# Side-chain replacements in a nanobody against a HicB-like antitoxin

The target is a protein containing a HicB-like antitoxin domain, from a toxin-antitoxin system, and the sequence used here may cover just one domain. The nanobody's site combines a short strand and the loop before it with one face of a helix, where a methionine and a histidine lie among acidic residues.

Target sequence: MHRFLVVIEKANNNYSAYSPDLPGCVATGSTREEAEKNIYEAIEMHVQGLLEDNLPIPESESFAEYVAIAEKSSTSSEVV

Starting nanobody (VHH): EVQLVESGGGVVQPGGSLRLSCAASGFTVSDAIMYWYRQAAGIERELIASISPQGVTWYVDSVKGRFTISRDNSENTMYLQMNSLRAEDTGLYYCAAALRREDGIGRRYWGQGTLVTVSS

Folding the sequences together gives this model.
Amino acid sequence: MHRFLVVIEKANNNYSAYSPDLPGCVATGSTREEAEKNIYEAIEMHVQGLLEDNLPIPESESFAEYVAIAEKSSTSSEVV
Amino acid sequence: EVQLVESGGGVVQPGGSLRLSCAASGFTVSDAIMYWYRQAAGIERELIASISPQGVTWYVDSVKGRFTISRDNSENTMYLQMNSLRAEDTGLYYCAAALRREDGIGRRYWGQGTLVTVSS
Repeated sequence: MHRFLVVIEKANNNYSAYSPDLPGCVATGSTREEAEKNIYEAIEMHVQGLLEDNLPIPESESFAEYVAIAEKSSTSSEVV
Repeated sequence: EVQLVESGGGVVQPGGSLRLSCAASGFTVSDAIMYWYRQAAGIERELIASISPQGVTWYVDSVKGRFTISRDNSENTMYLQMNSLRAEDTGLYYCAAALRREDGIGRRYWGQGTLVTVSS
């Protein structure tokens, strides 16, 4: 039932991971795969703790999309 | 028997500083996600800071740049350094911990809270 978006970002020397709808759920890893594992475990620990305490689970309201933008400096061959 | 004990709360003037401590027993602080929450009168507890097992910190926007979460693994203790305190920071401050599933049922443990009052 509960789904949360995970964002993984390359940092200086590692990867960081977080979920936009779960404040305080953050992780890192030396590889992308390690960061994925660590953020999954962090989310699981966080959400299971809320469930055990009968606390509200945040709504999953975040979405991600890629937008493709053409290079603006493309050759401008203006024809008359 | 997991136990969390907060200390360091008190009364301070606006612009002042306090350092809160959360002494942990029954688990190792570096194996858990450690949290600070605060609760002002009449509202729900608000998560304000966390530190992951990897040492990664997170802060709610209202405290960024003013509060610093840290831990001392040799003392098994978490801290919250609170600077530039404001009246809206007044509340009961709780530490909490979320443990790995393999260390037990995925549970969140809470301290009893320490009161911080910011008033002129």

None of these binders has been made or assayed, so all structures and binding effects are predictions. Residues are numbered sequentially along each chain, with no antibody numbering scheme.

In the starting model, the binder's CDR2 covers target P23, G24, V26 and T28 on the loop and strand, while CDR1 and CDR3 meet the helix around target M45 and H46. Each design is compared with the parent sequence, meaning the best one up to that point.

## A to Y at position 32 and R to L at position 101

Binder A32, in CDR1, only grazes target M45, and R101, in CDR3, has no lasting contact with the target. Replacing them with tyrosine and leucine gives a predicted loss, so neither is kept. The variant has no reliable pose. A large ring may crowd the space beside M45, but its effect cannot be separated from the loss of charge in CDR3.

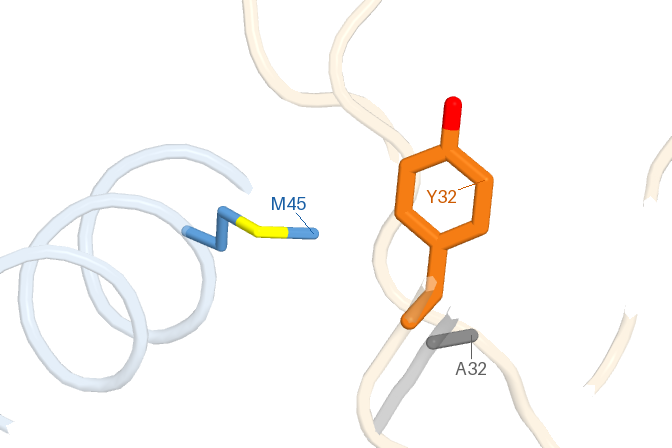
A to Y at position 32 beside target M45, with the old side chain in gray, the new one in orange and the target in blue. Dashes in these pictures mark polar contacts in a single prediction; the description keeps to bonds found in a majority of the models.

## R to K at position 107 and R to H at position 108

Both replacements fall in CDR3. Binder R107 rests against target E52, while R108 hydrogen bonds to the side chain and backbone of target H46 and lies against target G49 and L50. With lysine and histidine in their places, the design ranks about level, and the parent sequence stays. Its placement is too uncertain to describe new contacts, though the tie hints that neither position strictly needs arginine.

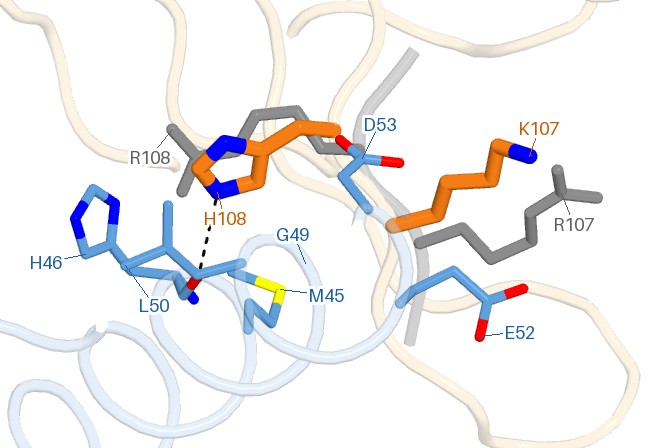
R to K at position 107 and R to H at position 108, with target H46, G49, L50 and E52 among the residues drawn.

## I to Q at position 33

The CDR1 residue I33 sits against A42 and M45 on the target helix. Glutamine here comes out behind in the prediction and is dropped. No dependable pose is available, but a reasonable inference is that these nonpolar neighbours suit a hydrocarbon side chain. Burying an amide costs its hydrogen bonds to water, and alanine and methionine offer little in return.

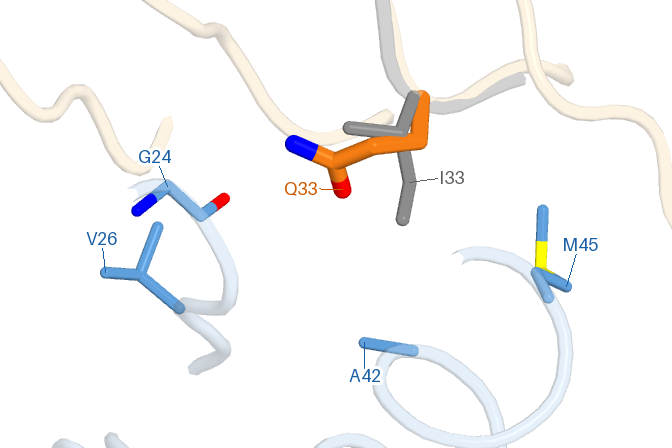
I to Q at position 33, overlaid on the parent's pose near target A42 and M45.

## V to W at position 56 and R to L at position 108

In CDR2, binder V56 touches V26 and T28 of the target strand. It becomes tryptophan, while R108, a hydrogen-bond partner of target H46, becomes leucine. The pair ranks worse and is set aside. The model cannot place this variant with confidence. Tryptophan may be too bulky against the strand, and a leucine side chain cannot hydrogen bond, so either replacement could contribute.

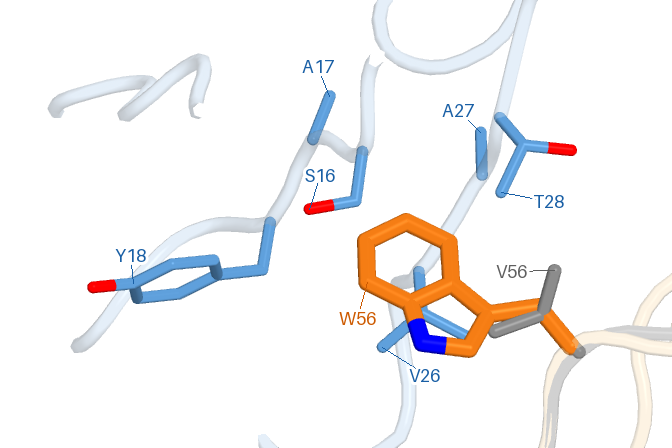
V to W at position 56, superimposed on the parent's pose, with target Y18, V26, A27 and T28 among the residues shown.

## R to Q at position 108

This time binder R108, with its hydrogen bonds to target H46 and contacts with G49 and L50, is replaced alone. The prediction is essentially unchanged, and arginine stays. Q108 retains only the contact with target G49. The arginine's hydrogen bonds may therefore add little net benefit, perhaps because they mostly substitute for bonds to water.

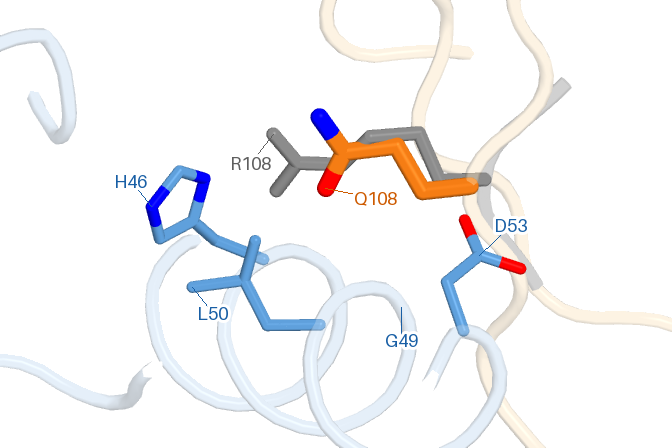
R to Q at position 108, facing target H46, G49, L50 and D53.

## L to V at position 99

Binder L99, in CDR3, makes only glancing contact with target M45. Shortening it to valine produces neither a clear predicted gain nor a loss, so the parent sequence stands. V99 has no consistent contact with the target, which suggests that the leucine's light touch contributes little.

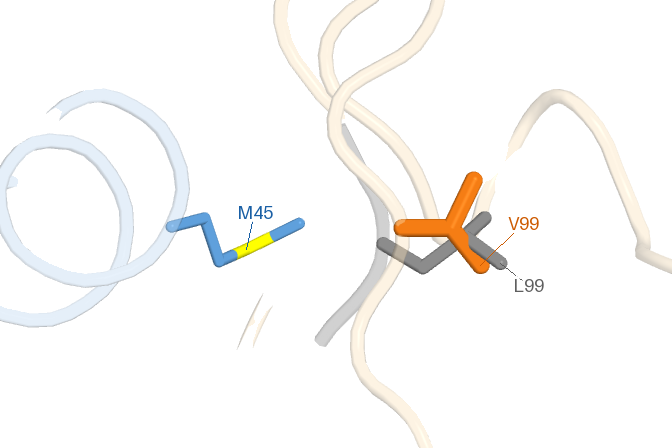
L to V at position 99, shown with target M45.

## A to V at position 32

Here binder A32, at the fringe of target M45, becomes valine with no accompanying replacement. The design ranks worse, and alanine is retained. There is no trustworthy pose to inspect, but the loss now belongs to position 32 alone. Both designs that enlarge this residue fall behind, so a small side chain may be needed for space or for the shape of CDR1.

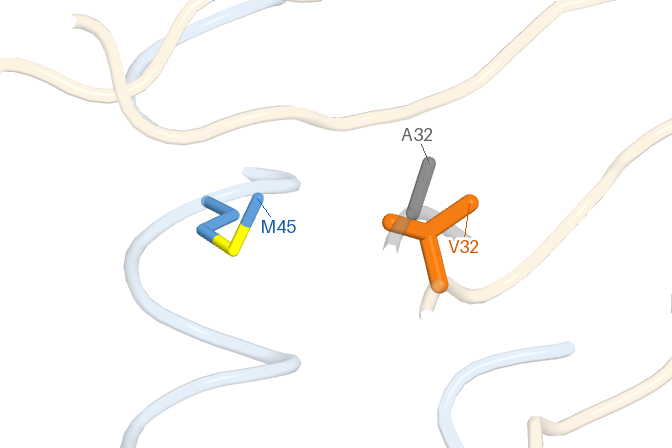
A to V at position 32, next to target M45.

## S to T at position 52 and R to I at position 101

Binder S52, in CDR2, lies against target V26, whereas R101 has no regular partner on the target. Threonine and isoleucine together bring a predicted loss and are discarded. The binding geometry is unresolved. Threonine's extra methyl group could crowd V26, but this design shares a hydrophobic replacement of R101 with an earlier losing pair, so the cause remains open.

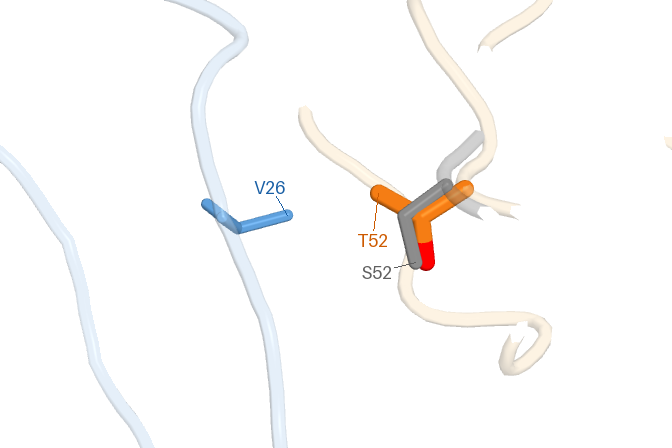
S to T at position 52, alongside target V26.

## P to L at position 53

Binder P53 sits between two contacting CDR2 residues without steadily touching the target itself. Leucine here comes out ahead in the prediction and joins the parent sequence. L53 reaches target M45, adding nonpolar contact with a flexible, hydrophobic side chain. That is the likely source of the gain, although releasing proline's backbone constraint may also help the loop settle.

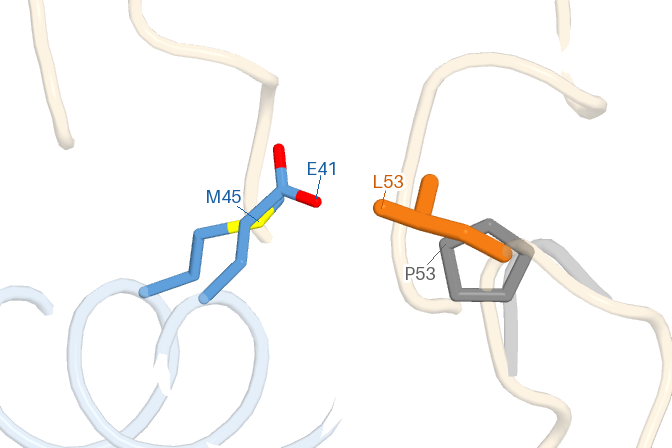
P to L at position 53, with target E41 and M45.

## Q to T at position 54

In the parent sequence carrying L53, the neighbouring Q54 touches both A27 on the target strand and N38 on the helix. Threonine causes a large predicted loss, so glutamine remains. No convincing pose emerges. Glutamine's length probably lets it span the two parts of the site, which a short side chain branched near the backbone would struggle to do.

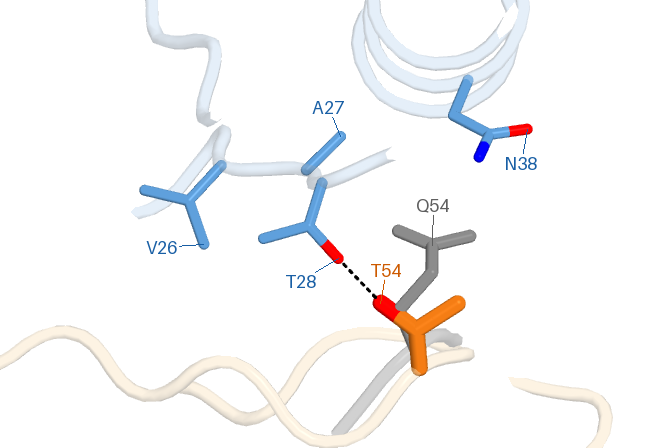
Q to T at position 54, among target V26, A27, T28 and N38.

## G to Y at position 106

The CDR3 residue G106 skims target Q48, G49 and E52. With tyrosine in its place, the design ranks far worse and is not carried forward. Its contacts cannot be read reliably. Because the loop passes close to the helix here, an aromatic ring may not fit without pushing CDR3 away.

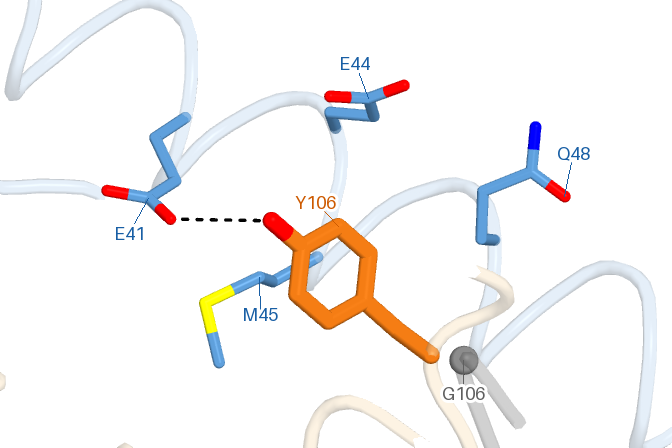
G to Y at position 106, near target E41, E44, M45 and Q48.

## Y to T at position 35

Binder Y35, in CDR1, both presses against target H46 and hydrogen bonds to it. The threonine design falls far behind in the prediction, leaving the parent sequence as it is. The complex is too uncertain to interpret directly. Threonine still offers a hydroxyl, but probably holds it too near the backbone to reach H46, and it has no ring to lay against the histidine.

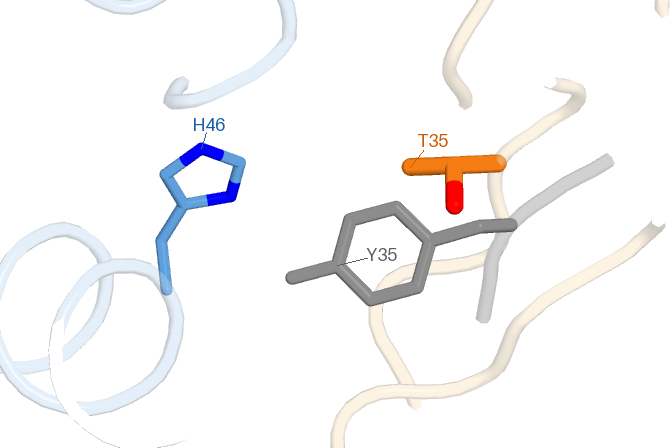
Y to T at position 35, opposite target H46.

## S to F at positions 50 and 52

Two CDR2 serines become phenylalanine. Binder S50 touches target G24 and hydrogen bonds to its backbone, and binder S52 meets target V26. The predicted loss is large, and both serines stay. The variant finds no well-defined pose. Two rings plausibly overfill a close approach to the loop and strand while removing a hydrogen bond, though the share of each replacement is unknown.

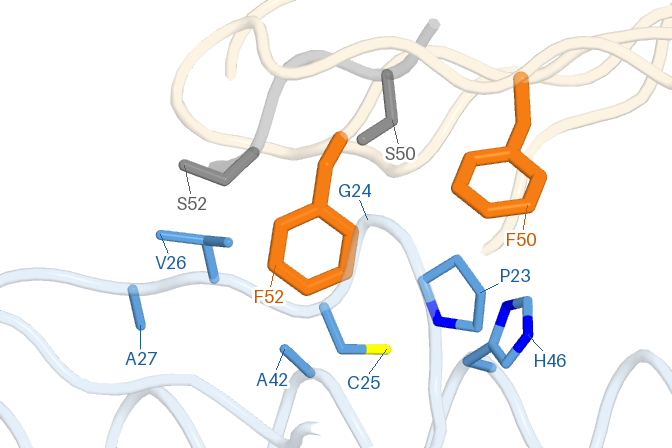
S to F at positions 50 and 52, with target P23 through A27, A42 and H46.

## Y to S at position 35

Serine now replaces binder Y35, the aromatic hydrogen-bond partner of target H46. This design ranks far worse and is dropped, with no credible pose to examine. Serine is unbranched, so threonine's branching cannot explain both losses. The simpler inference is that the position needs tyrosine's reach, its ring, or both.

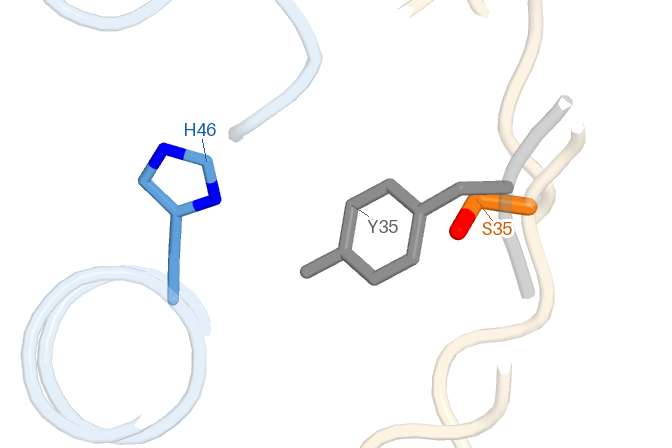
Y to S at position 35, shown with target H46.

## V to A at position 56

Binder V56, which contacts target V26 and T28, is trimmed to alanine. The result is a large predicted gain, and A56 enters the parent sequence alongside L53. Alanine still touches target V26 but now meets A27 in place of T28. A lone methyl group may let CDR2 sit more snugly on the strand. That reading also fits the loss with tryptophan here, although that design carries a second replacement.

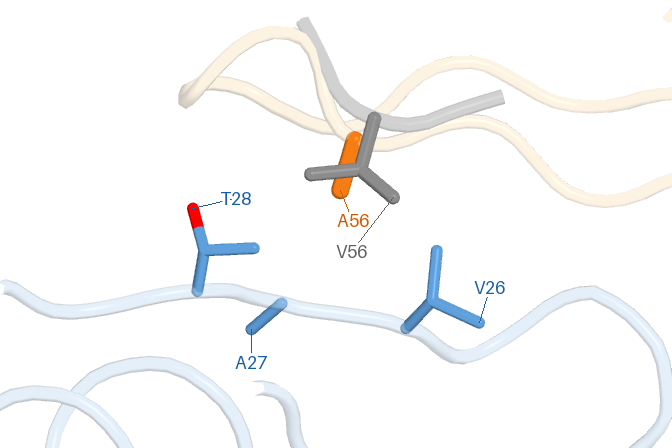
V to A at position 56, against target V26, A27 and T28.

## V to I at position 29 and G to A at position 106

Binder V29, in CDR1, has no persistent target contact, and G106 only brushes target Q48, G49 and E52. With isoleucine and alanine, the design ranks better, and both replacements are carried forward.

I29 also makes no steady contact. A106, however, nestles against target M45 and Q48 and forms a backbone hydrogen bond to Q48, while the adjacent binder I105 gains contact with target E52. A methyl group may fill a space too small for tyrosine and steady the loop, since alanine is less flexible than glycine. The contacts point toward position 106, but neither replacement is tried alone, and I29 could help indirectly.

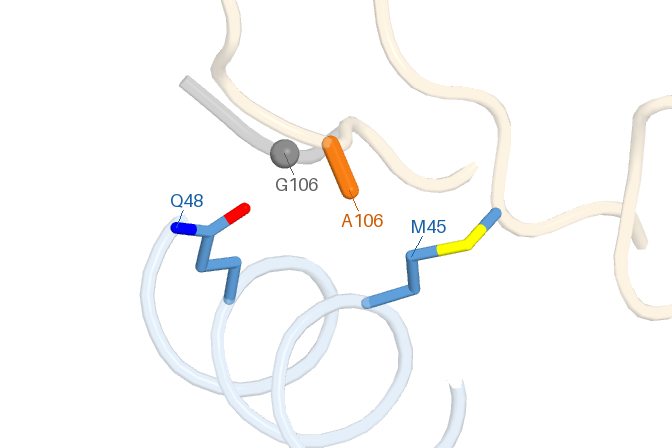
G to A at position 106, beside target M45 and Q48.

## R to M at position 108

In the updated parent sequence, R108 still hydrogen bonds to target H46 and lies along target G49 and L50. Methionine comes out roughly even in the prediction, so arginine is kept. Like glutamine, M108 touches only target G49. Similar results for charged, polar and nonpolar side chains suggest a tolerant position, however well connected the arginine looks.

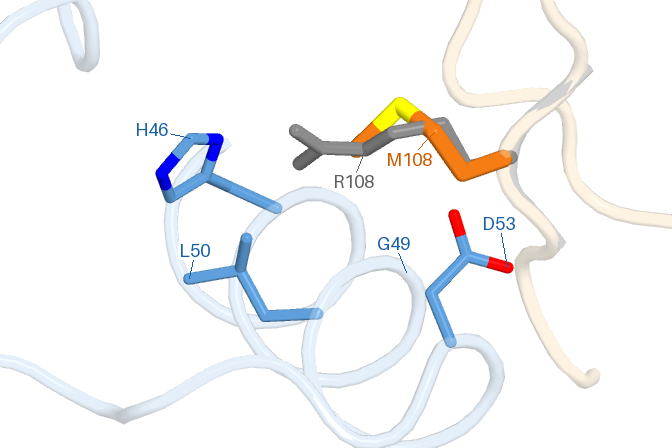
R to M at position 108, with target H46, G49, L50 and D53.

## The resulting design and what the target favors

The best design overall: EVQLVESGGGVVQPGGSLRLSCAASGFTISDAIMYWYRQAAGIERELIASISLQGATWYVDSVKGRFTISRDNSENTMYLQMNSLRAEDTGLYYCAAALRREDGIARRYWGQGTLVTVSS

It carries V to I at position 29, P to L at position 53, V to A at position 56 and G to A at position 106. It ranks far better than the start, and its interface is modelled with confidence.

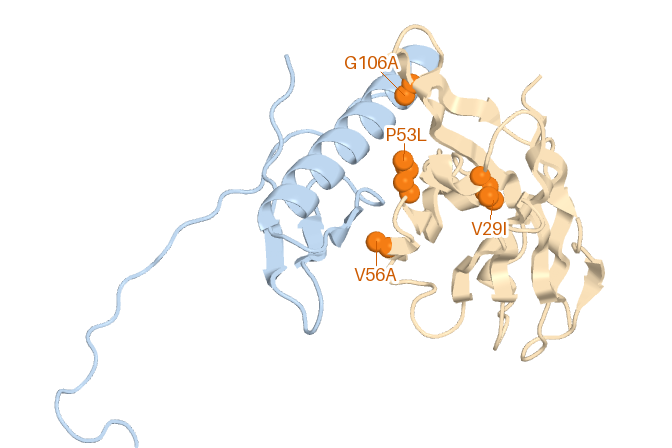
The whole final complex, with the target in pale blue, the binder in pale orange and side chains that differ from the start as orange spheres.

On the target helix, the predictions favor nonpolar side chains around M45, supplied by binder I33, L53 and A106, and a tyrosine at binder position 35 to meet H46. They disfavor glutamine at 33, short hydroxyl side chains at 35, enlargement of A32 and a bulky ring at 106.

Along the target's loop and strand, they favor small CDR2 residues: alanine at 56 and, on the evidence of paired replacements only, serines at 50 and 52. Every design placing an aromatic residue at these positions falls behind. Binder position 54 does much better with glutamine, which reaches target N38, than with threonine.

The final model also has binder W58 against target P23, G24 and V26, binder W110 hydrogen bonded to target D53, and binder R100 in a salt bridge with target E44, having started with E41. These positions are never varied, so their importance is untested. Binder positions 99 and 108 accept the single replacements tried with little predicted effect. Overall, the predictions favor a binder that keeps its side chains small against the strand, surrounds M45 with aliphatic groups and holds a tyrosine against H46.